Side-chain substitutions in a nanobody against a DUF1651 domain-containing protein

The site on this DUF1651 domain-containing protein from Vulcanococcus sp. poses a problem of mixed chemistry. Tryptophans and aliphatic side chains lie among arginines and lysines, whose charged tips sit on long, partly nonpolar stems, and a binder must accommodate both. Every structure and outcome described here is computed, and none has experimental support.

Target sequence: MRKQAWIQDPKTASTARFHWDPKSWSQVPWYFVDSGRPLTGAPPLLKTRRHMRRNDARKLWLALKERGWRPVKPQWGADVDP

Starting nanobody: QVQLVESGGGSVQAGGSLRLSCAASGNTYSLIFMGWFRQGPGKEREGVASIDTRSGSTYYTDSVKGRFTISQDNAKNTIYLQMNSLKPEDTAMYFCAGLALRGYLGGVPYSTIYWGRGTQVTVSS

Predicted complex (target, then binder):
């Protein structure tokens, strides 16, 4: 999985950002999974940050793709946290 | 919902030993991993050691292997870091951290991380 990746529901614009925390334990790495929705002409609606182990983050990514979510380009700034 | 309190820090000469403790309170059954990070002056925080609280499996960063040992006492909800053969480069603020299971999203578990306030370890040459 790339350093960060974005996936979005085309029906609702609900968005999840997956990004590795480089400050996690190296043998027990975790990812931030940030949920939100971009808004036209306004700051994004940021909801939650969750922590997931690498394999769990991968499972969620695949499950979202199966539900029709599609990978997208970054939807808000990389330094903006929920 | 989880509080972590470190103790056991202090000053020691190179080659000496210290034992850190981290006591957890609150919803401790949710903790799936616990461990230690450290941060030296002007440096970024780095992982030192961790333990899977259910299996007992341990992990260490390379610079401390063979010198540091992480362990747990589940009856006391406490983890320990035994630090032997201490070097000046081990000087840092040591933080206890816990990865707590919070729930499931689409059948996939997710967590949050809790941090202690830290305990200072100073190793003089």
């Amino acid at each position: 999985m790339r350093k960060q990746a974005w996936i979005q529901d085309p029906k609702t614009a609900s968005t999840a950002r997956f990004h590795w925390d480089p400050k996690s334990w190296s043998q027990v790495p975790w990812y931030f999974v940030d949920s939100g929705r971009p808004l036209t002409g306004a700051p994004p609606l940021l909801k939650t940050r969750r922590h997931m182990r690498r394999n769990d983050a991968r499972k969620l990514w695949l499950a979202l793709k199966e539900r029709g979510w599609r990978p997208v380009k970054p939807q808000w700034g990389a330094d903006v946290d929920p | 919902q989880v509080q972590l309190v470190e103790s056991g820090g202090g000053s020691v000469q190179a080659g000496g030993s210290l034992r850190l403790s981290c006591a957890a309170s609150g919803n401790t059954y949710s903790l799936i991993f616990m461990g230690w990070f450290r941060q030296g002056p002007g440096k970024e925080r780095e992982g030192v050691a961790s333990i899977d609280t259910r299996s007992g499996s341990t992990y260490y960063t390379d610079s401390v292997k063979g010198r540091f040992t992480i362990s747990q006492d589940n009856a006391k909800n406490t983890i320990y870091l035994q630090m032997n053969s201490l070097k000046p480069e081990d000087t840092a603020m040591y933080f206890c951290a816990g990865l707590a299971l919070r729930g499931y999203l689409g059948g996939v578990p997710y967590s949050t991380i809790y941090w202690g306030r830290g305990t200072q370890v100073t190793v003089s040459s």

Numbering runs sequentially along each chain, without an antibody scheme. Each mutant carries a substitution in the nanobody and is compared with the reference, the best design up to that point.

1. Per the model, p.Ser50Pro in CDR2 probably boosts affinity by a large margin. Serine packs against target Trp25; proline keeps that contact and adds target Val28. Its compact nonpolar ring plausibly suits this hydrophobic loop, outweighing the loss of a hydrogen bond from the binder's Ala49 backbone to Trp25. This mutant becomes the reference.

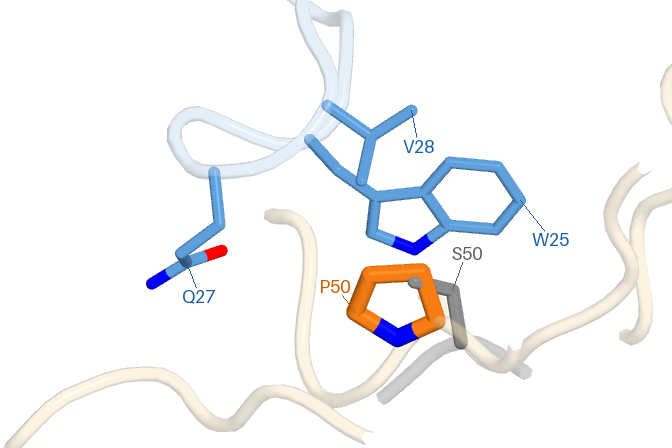
The p.Ser50Pro site, with the old side chain gray, the new one orange and target Trp25, Gln27 and Val28 blue. Throughout, dashed lines are the polar contacts of just the one model drawn; the text follows the consensus of the predictions, so the two can differ.

2. The substitution p.Gly106Leu in CDR3 yields a binder predicted to be tighter than the reference. Glycine only grazes target Arg67, whereas leucine rests against Leu60, Leu64 and Arg67 of the target's helix, probably covering nonpolar surface that glycine leaves open. Leu106 joins Pro50 in the reference.

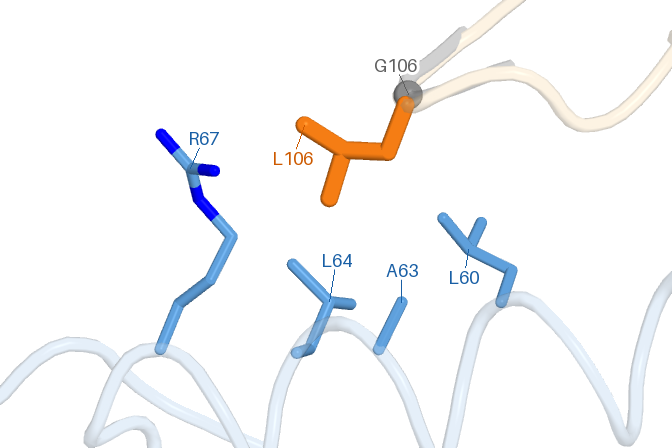
p.Gly106Leu beside target Leu60, Ala63, Leu64 and Arg67.

3. Introducing p.Tyr110Leu in CDR3 brings a steep decline in predicted binding. Both side chains lie against target Arg50 and Met52, but binder Leu105 now loses Arg50, and the binder's Ser111 backbone loses a hydrogen bond to target His51. A branched side chain may fit this surface less well than a flat ring. Tyr110 stays.

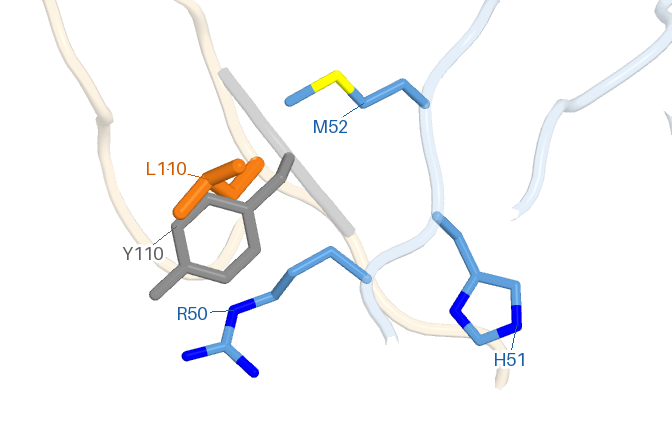
p.Tyr110Leu with target Arg50, His51 and Met52.

4. According to the model, p.Leu99Trp in CDR3 probably lowers affinity severely. Leucine packs against target Arg53, but the mutant cannot be placed on the target with confidence, so its contacts are unknown. The indole may simply be too bulky here. Leu99 is retained.

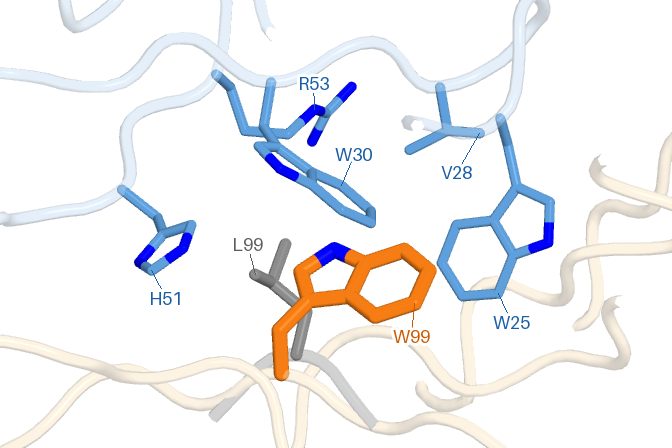
p.Leu99Trp, laid onto the reference pose, with target Trp25, Val28, Trp30, His51 and Arg53.

5. With p.Tyr110Phe, the binder is predicted to be about as tight as the reference. Phenylalanine preserves the packing on target Arg50 and Met52, suggesting that the ring matters more than the hydroxyl. The hydrogen bond from binder Ser111 to target His51 disappears here too, so its loss alone is unlikely to explain the leucine result. The reference is unchanged.

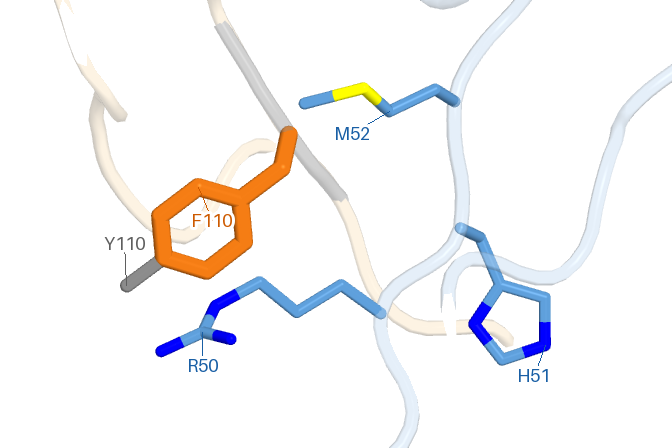
p.Tyr110Phe against target Arg50, His51 and Met52.

6. Introduce p.Tyr110Lys and predicted binding falls sharply. Lysine still touches target Arg50 but puts a positive charge beside it, and gives up tyrosine's contact with target Met52. Binder Val108 also loses Met52, and binder Ser111 again loses its bond to target His51. Repulsion probably compounds the removal of the ring, and the substitution is dropped.

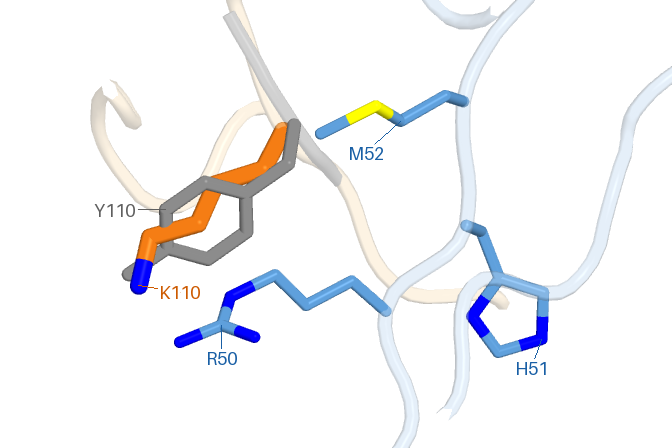
p.Tyr110Lys near target Arg50, His51 and Met52.

7. Per the model, p.Leu105Glu in CDR3 probably leaves affinity much as it is. Leucine packs on target Arg50 and Leu60; glutamate keeps Leu60 and forms a salt bridge with Arg50, while the bond from binder Ser111 to target His51 is lost. The ion pair may do little more than repay the cost of stripping water from the charges. Leu105 remains.

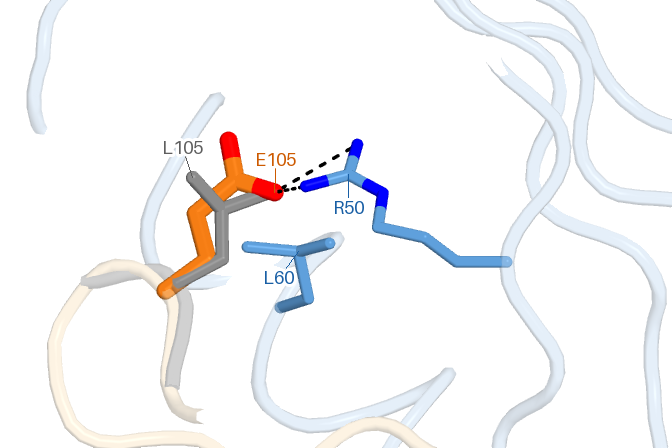
p.Leu105Glu with target Arg50 and Leu60.

8. Evaluation of p.Leu99Asp gives a binder predicted to be looser than the reference. Leucine's packing on target Arg53 dwindles to marginal contact, and the short aspartate forms no salt bridge with it. Binder Ser111 gains a hydrogen bond to the backbone of target His51, apparently too little compensation. Position 99 seems to prefer a nonpolar side chain of moderate size, and leucine is kept.

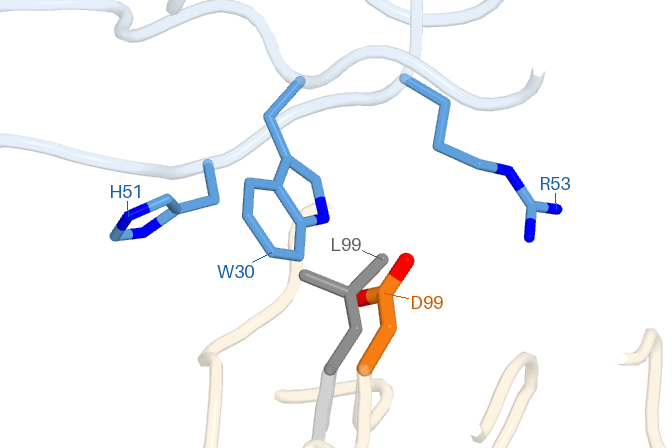
p.Leu99Asp beside target Trp30, His51 and Arg53.

9. Introducing p.Pro50Met produces a large drop in predicted binding. Methionine, like proline, contacts target Trp25 and Val28, but its surroundings shift. The binder's Trp36 backbone loses its hydrogen bond to Trp25, binder Phe37 leaves target Ser24, and binder Tyr59 trades target Gln27 for Trp25. The longer, flexible side chain probably displaces the target loop, so nonpolar character alone seems insufficient. Pro50 stays.

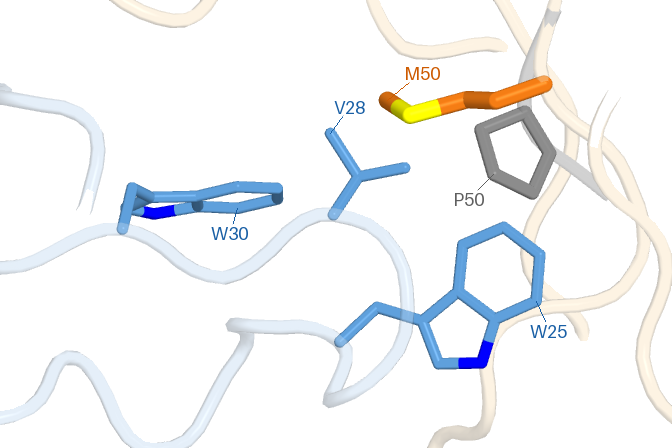
p.Pro50Met against target Trp25, Val28 and Trp30.

10. The model indicates that p.Phe33Leu in CDR1 probably has little effect on affinity. Phenylalanine packs on target Val28 and Arg53, and leucine on Val28 and Trp25. One hydrophobic contact appears to stand in for another, with no need for a ring. The reference keeps Phe33.

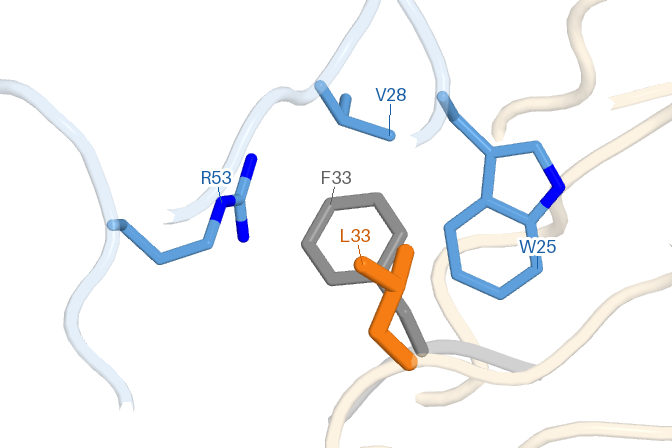
p.Phe33Leu with target Trp25, Val28 and Arg53.

11. When p.Phe33Glu is evaluated, the binder is predicted to be far looser than the reference. Glutamate hydrogen-bonds to target Trp30 but abandons the packing on target Val28 and Arg53. Binder Asp52 gains a salt bridge with Arg53 and binder Leu99 reaches Trp30. However, the binder's Tyr60 backbone loses its hydrogen bond to target Gln27, and binder Ala97 leaves target Trp25. The gains apparently cannot offset a charge in this nonpolar patch, and the mutant is set aside.

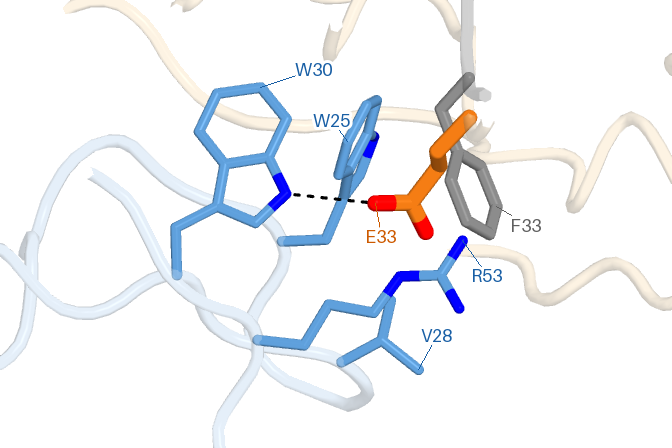
p.Phe33Glu among target Trp25, Val28, Trp30 and Arg53.

12. Introduce p.Gly35Asn in CDR1 and the result is a major decline in predicted binding. Both residues only brush target Trp25, yet the backbones of binder Trp36 and Tyr60 lose their hydrogen bonds to target Trp25 and Gln27, respectively. Binder Phe33 also parts from target Arg53. Glycine probably leaves room that the target loop needs, and it is retained.

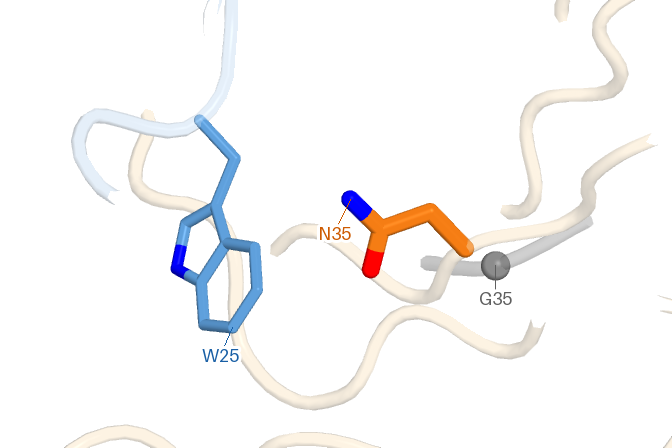
p.Gly35Asn next to target Trp25.

13. Per the model, p.Val108Trp in CDR3 probably does not alter affinity appreciably. Valine nestles among target Met52, Asp56, Lys59 and Leu60, whereas tryptophan packs only on Lys59. The contacts do not explain why this narrower footprint costs so little. Val108 remains.

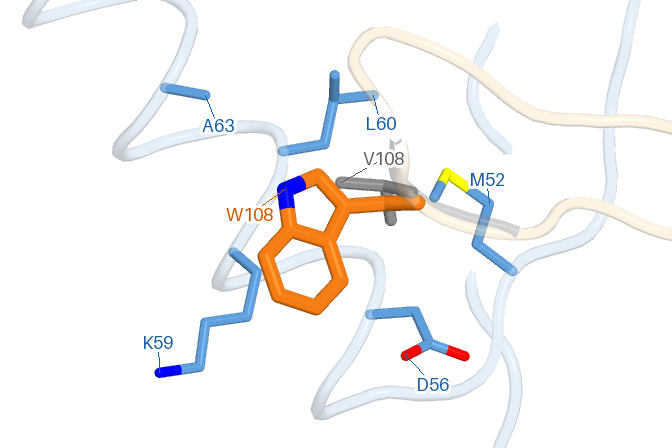
p.Val108Trp with target Met52, Asp56, Lys59, Leu60 and Ala63.

14. The p.Leu105Thr mutant is predicted to bind about as tightly as the reference. The smaller threonine keeps leucine's contact with target Leu60 but no longer reaches target Arg50. Together with the glutamate result, this suggests that position 105 gains little from Arg50. The reference stands.

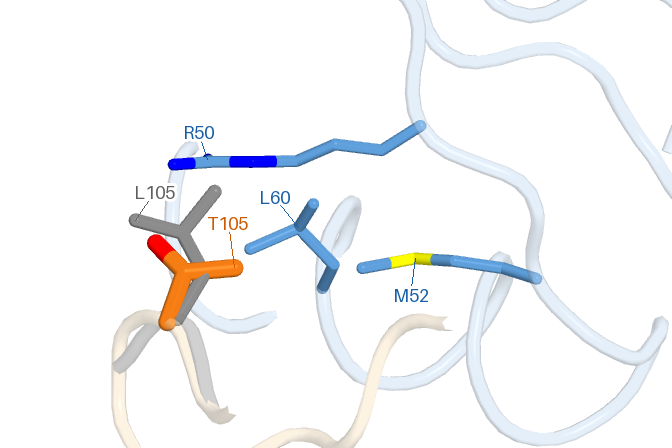
p.Leu105Thr near target Arg50, Met52 and Leu60.

15. Introducing p.Tyr110Gln leads to a decline in predicted binding. Glutamine retains the packing on target Arg50 and Met52 and adds a hydrogen bond to Arg50, while binder Ser111 again loses its bond to target His51. The polar contact may soften the loss of the ring, since leucine and lysine fare worse, but does not appear to replace it. Tyr110 is kept.

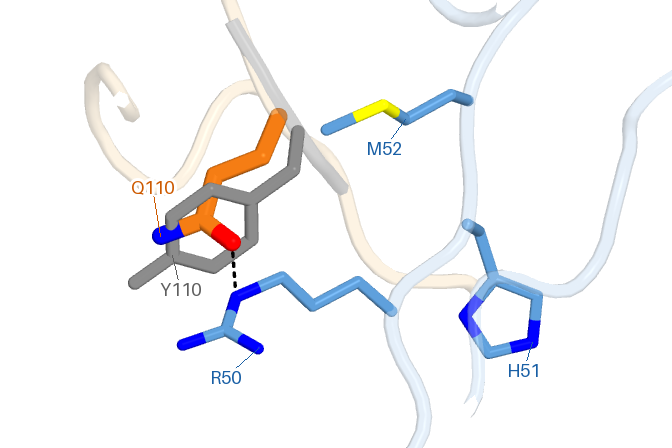
p.Tyr110Gln beside target Arg50, His51 and Met52.

16. In the model, p.Thr112Asn in CDR3 probably makes little difference to affinity. Threonine and asparagine both make only glancing contact with target His51, consistent with a peripheral position where similar polar residues are interchangeable. Thr112 stays.

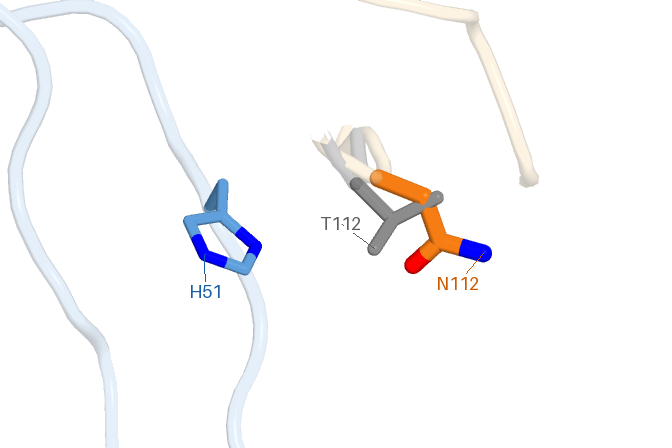
p.Thr112Asn next to target His51.

17. Evaluation of p.Ser111Ile in CDR3 gives a binder predicted to be tighter than the reference. The main-chain pairing with target His51 persists, while a further backbone hydrogen bond to His51 gives way to side-chain packing. Binder Leu99 also gains contact with target Trp25 and Trp30. The added nonpolar contact probably accounts for the improvement, and β-branched isoleucine suits strand-like geometry. This mutant becomes the reference.

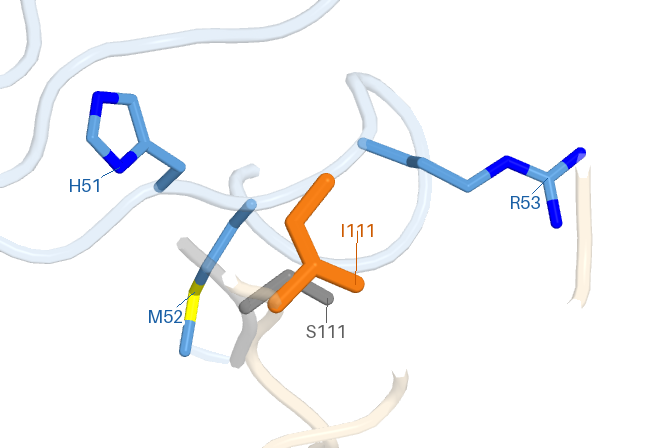
p.Ser111Ile with target His51, Met52 and Arg53.

The best design overall is p.Ser50Pro + p.Gly106Leu + p.Ser111Ile. It is predicted to bind far better than the starting nanobody, and its interface is modelled with confidence.

Final sequence: QVQLVESGGGSVQAGGSLRLSCAASGNTYSLIFMGWFRQGPGKEREGVAPIDTRSGSTYYTDSVKGRFTISQDNAKNTIYLQMNSLKPEDTAMYFCAGLALRGYLLGVPYITIYWGRGTQVTVSS

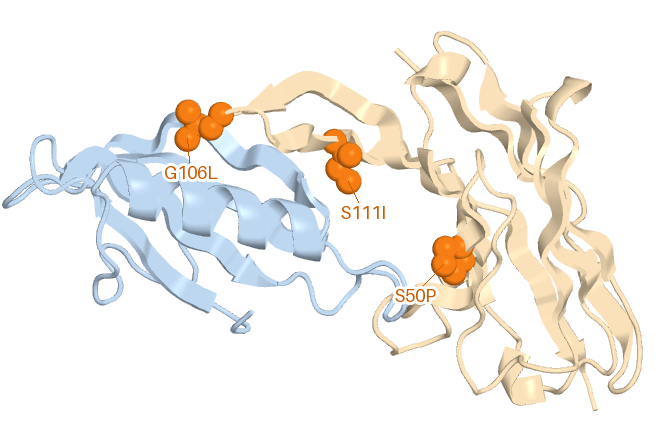
The final complex, with the target pale blue, the binder pale orange and the side chains that differ from the start as orange spheres.

The predictions favor close-fitting nonpolar side chains across this site. Around target Trp25, Val28 and Trp30, they favor a binder with compact proline at 50, glycine at 35, a hydrophobic residue at 33 and leucine at 99. Packing by binder Phe37 and backbone hydrogen bonds from binder Trp36 and Tyr60 complete this region. Along the target strand from Arg50 to Met52, they favor an aromatic ring at binder position 110 and isoleucine at 111, with the main chain paired to target His51. The helical patch of target Leu60, Leu64 and Arg67 suits leucine at binder position 106. Binder positions 105, 108 and 112 tolerate the alternatives tried.

The predictions disfavor added bulk at binder positions 35, 50 and 99, acids at 33 and 99, and loss of the ring at 110, particularly in exchange for leucine or for a positive charge beside target Arg50. Although the site is rich in basic residues, neither mutant that gains a salt bridge is predicted to bind more tightly.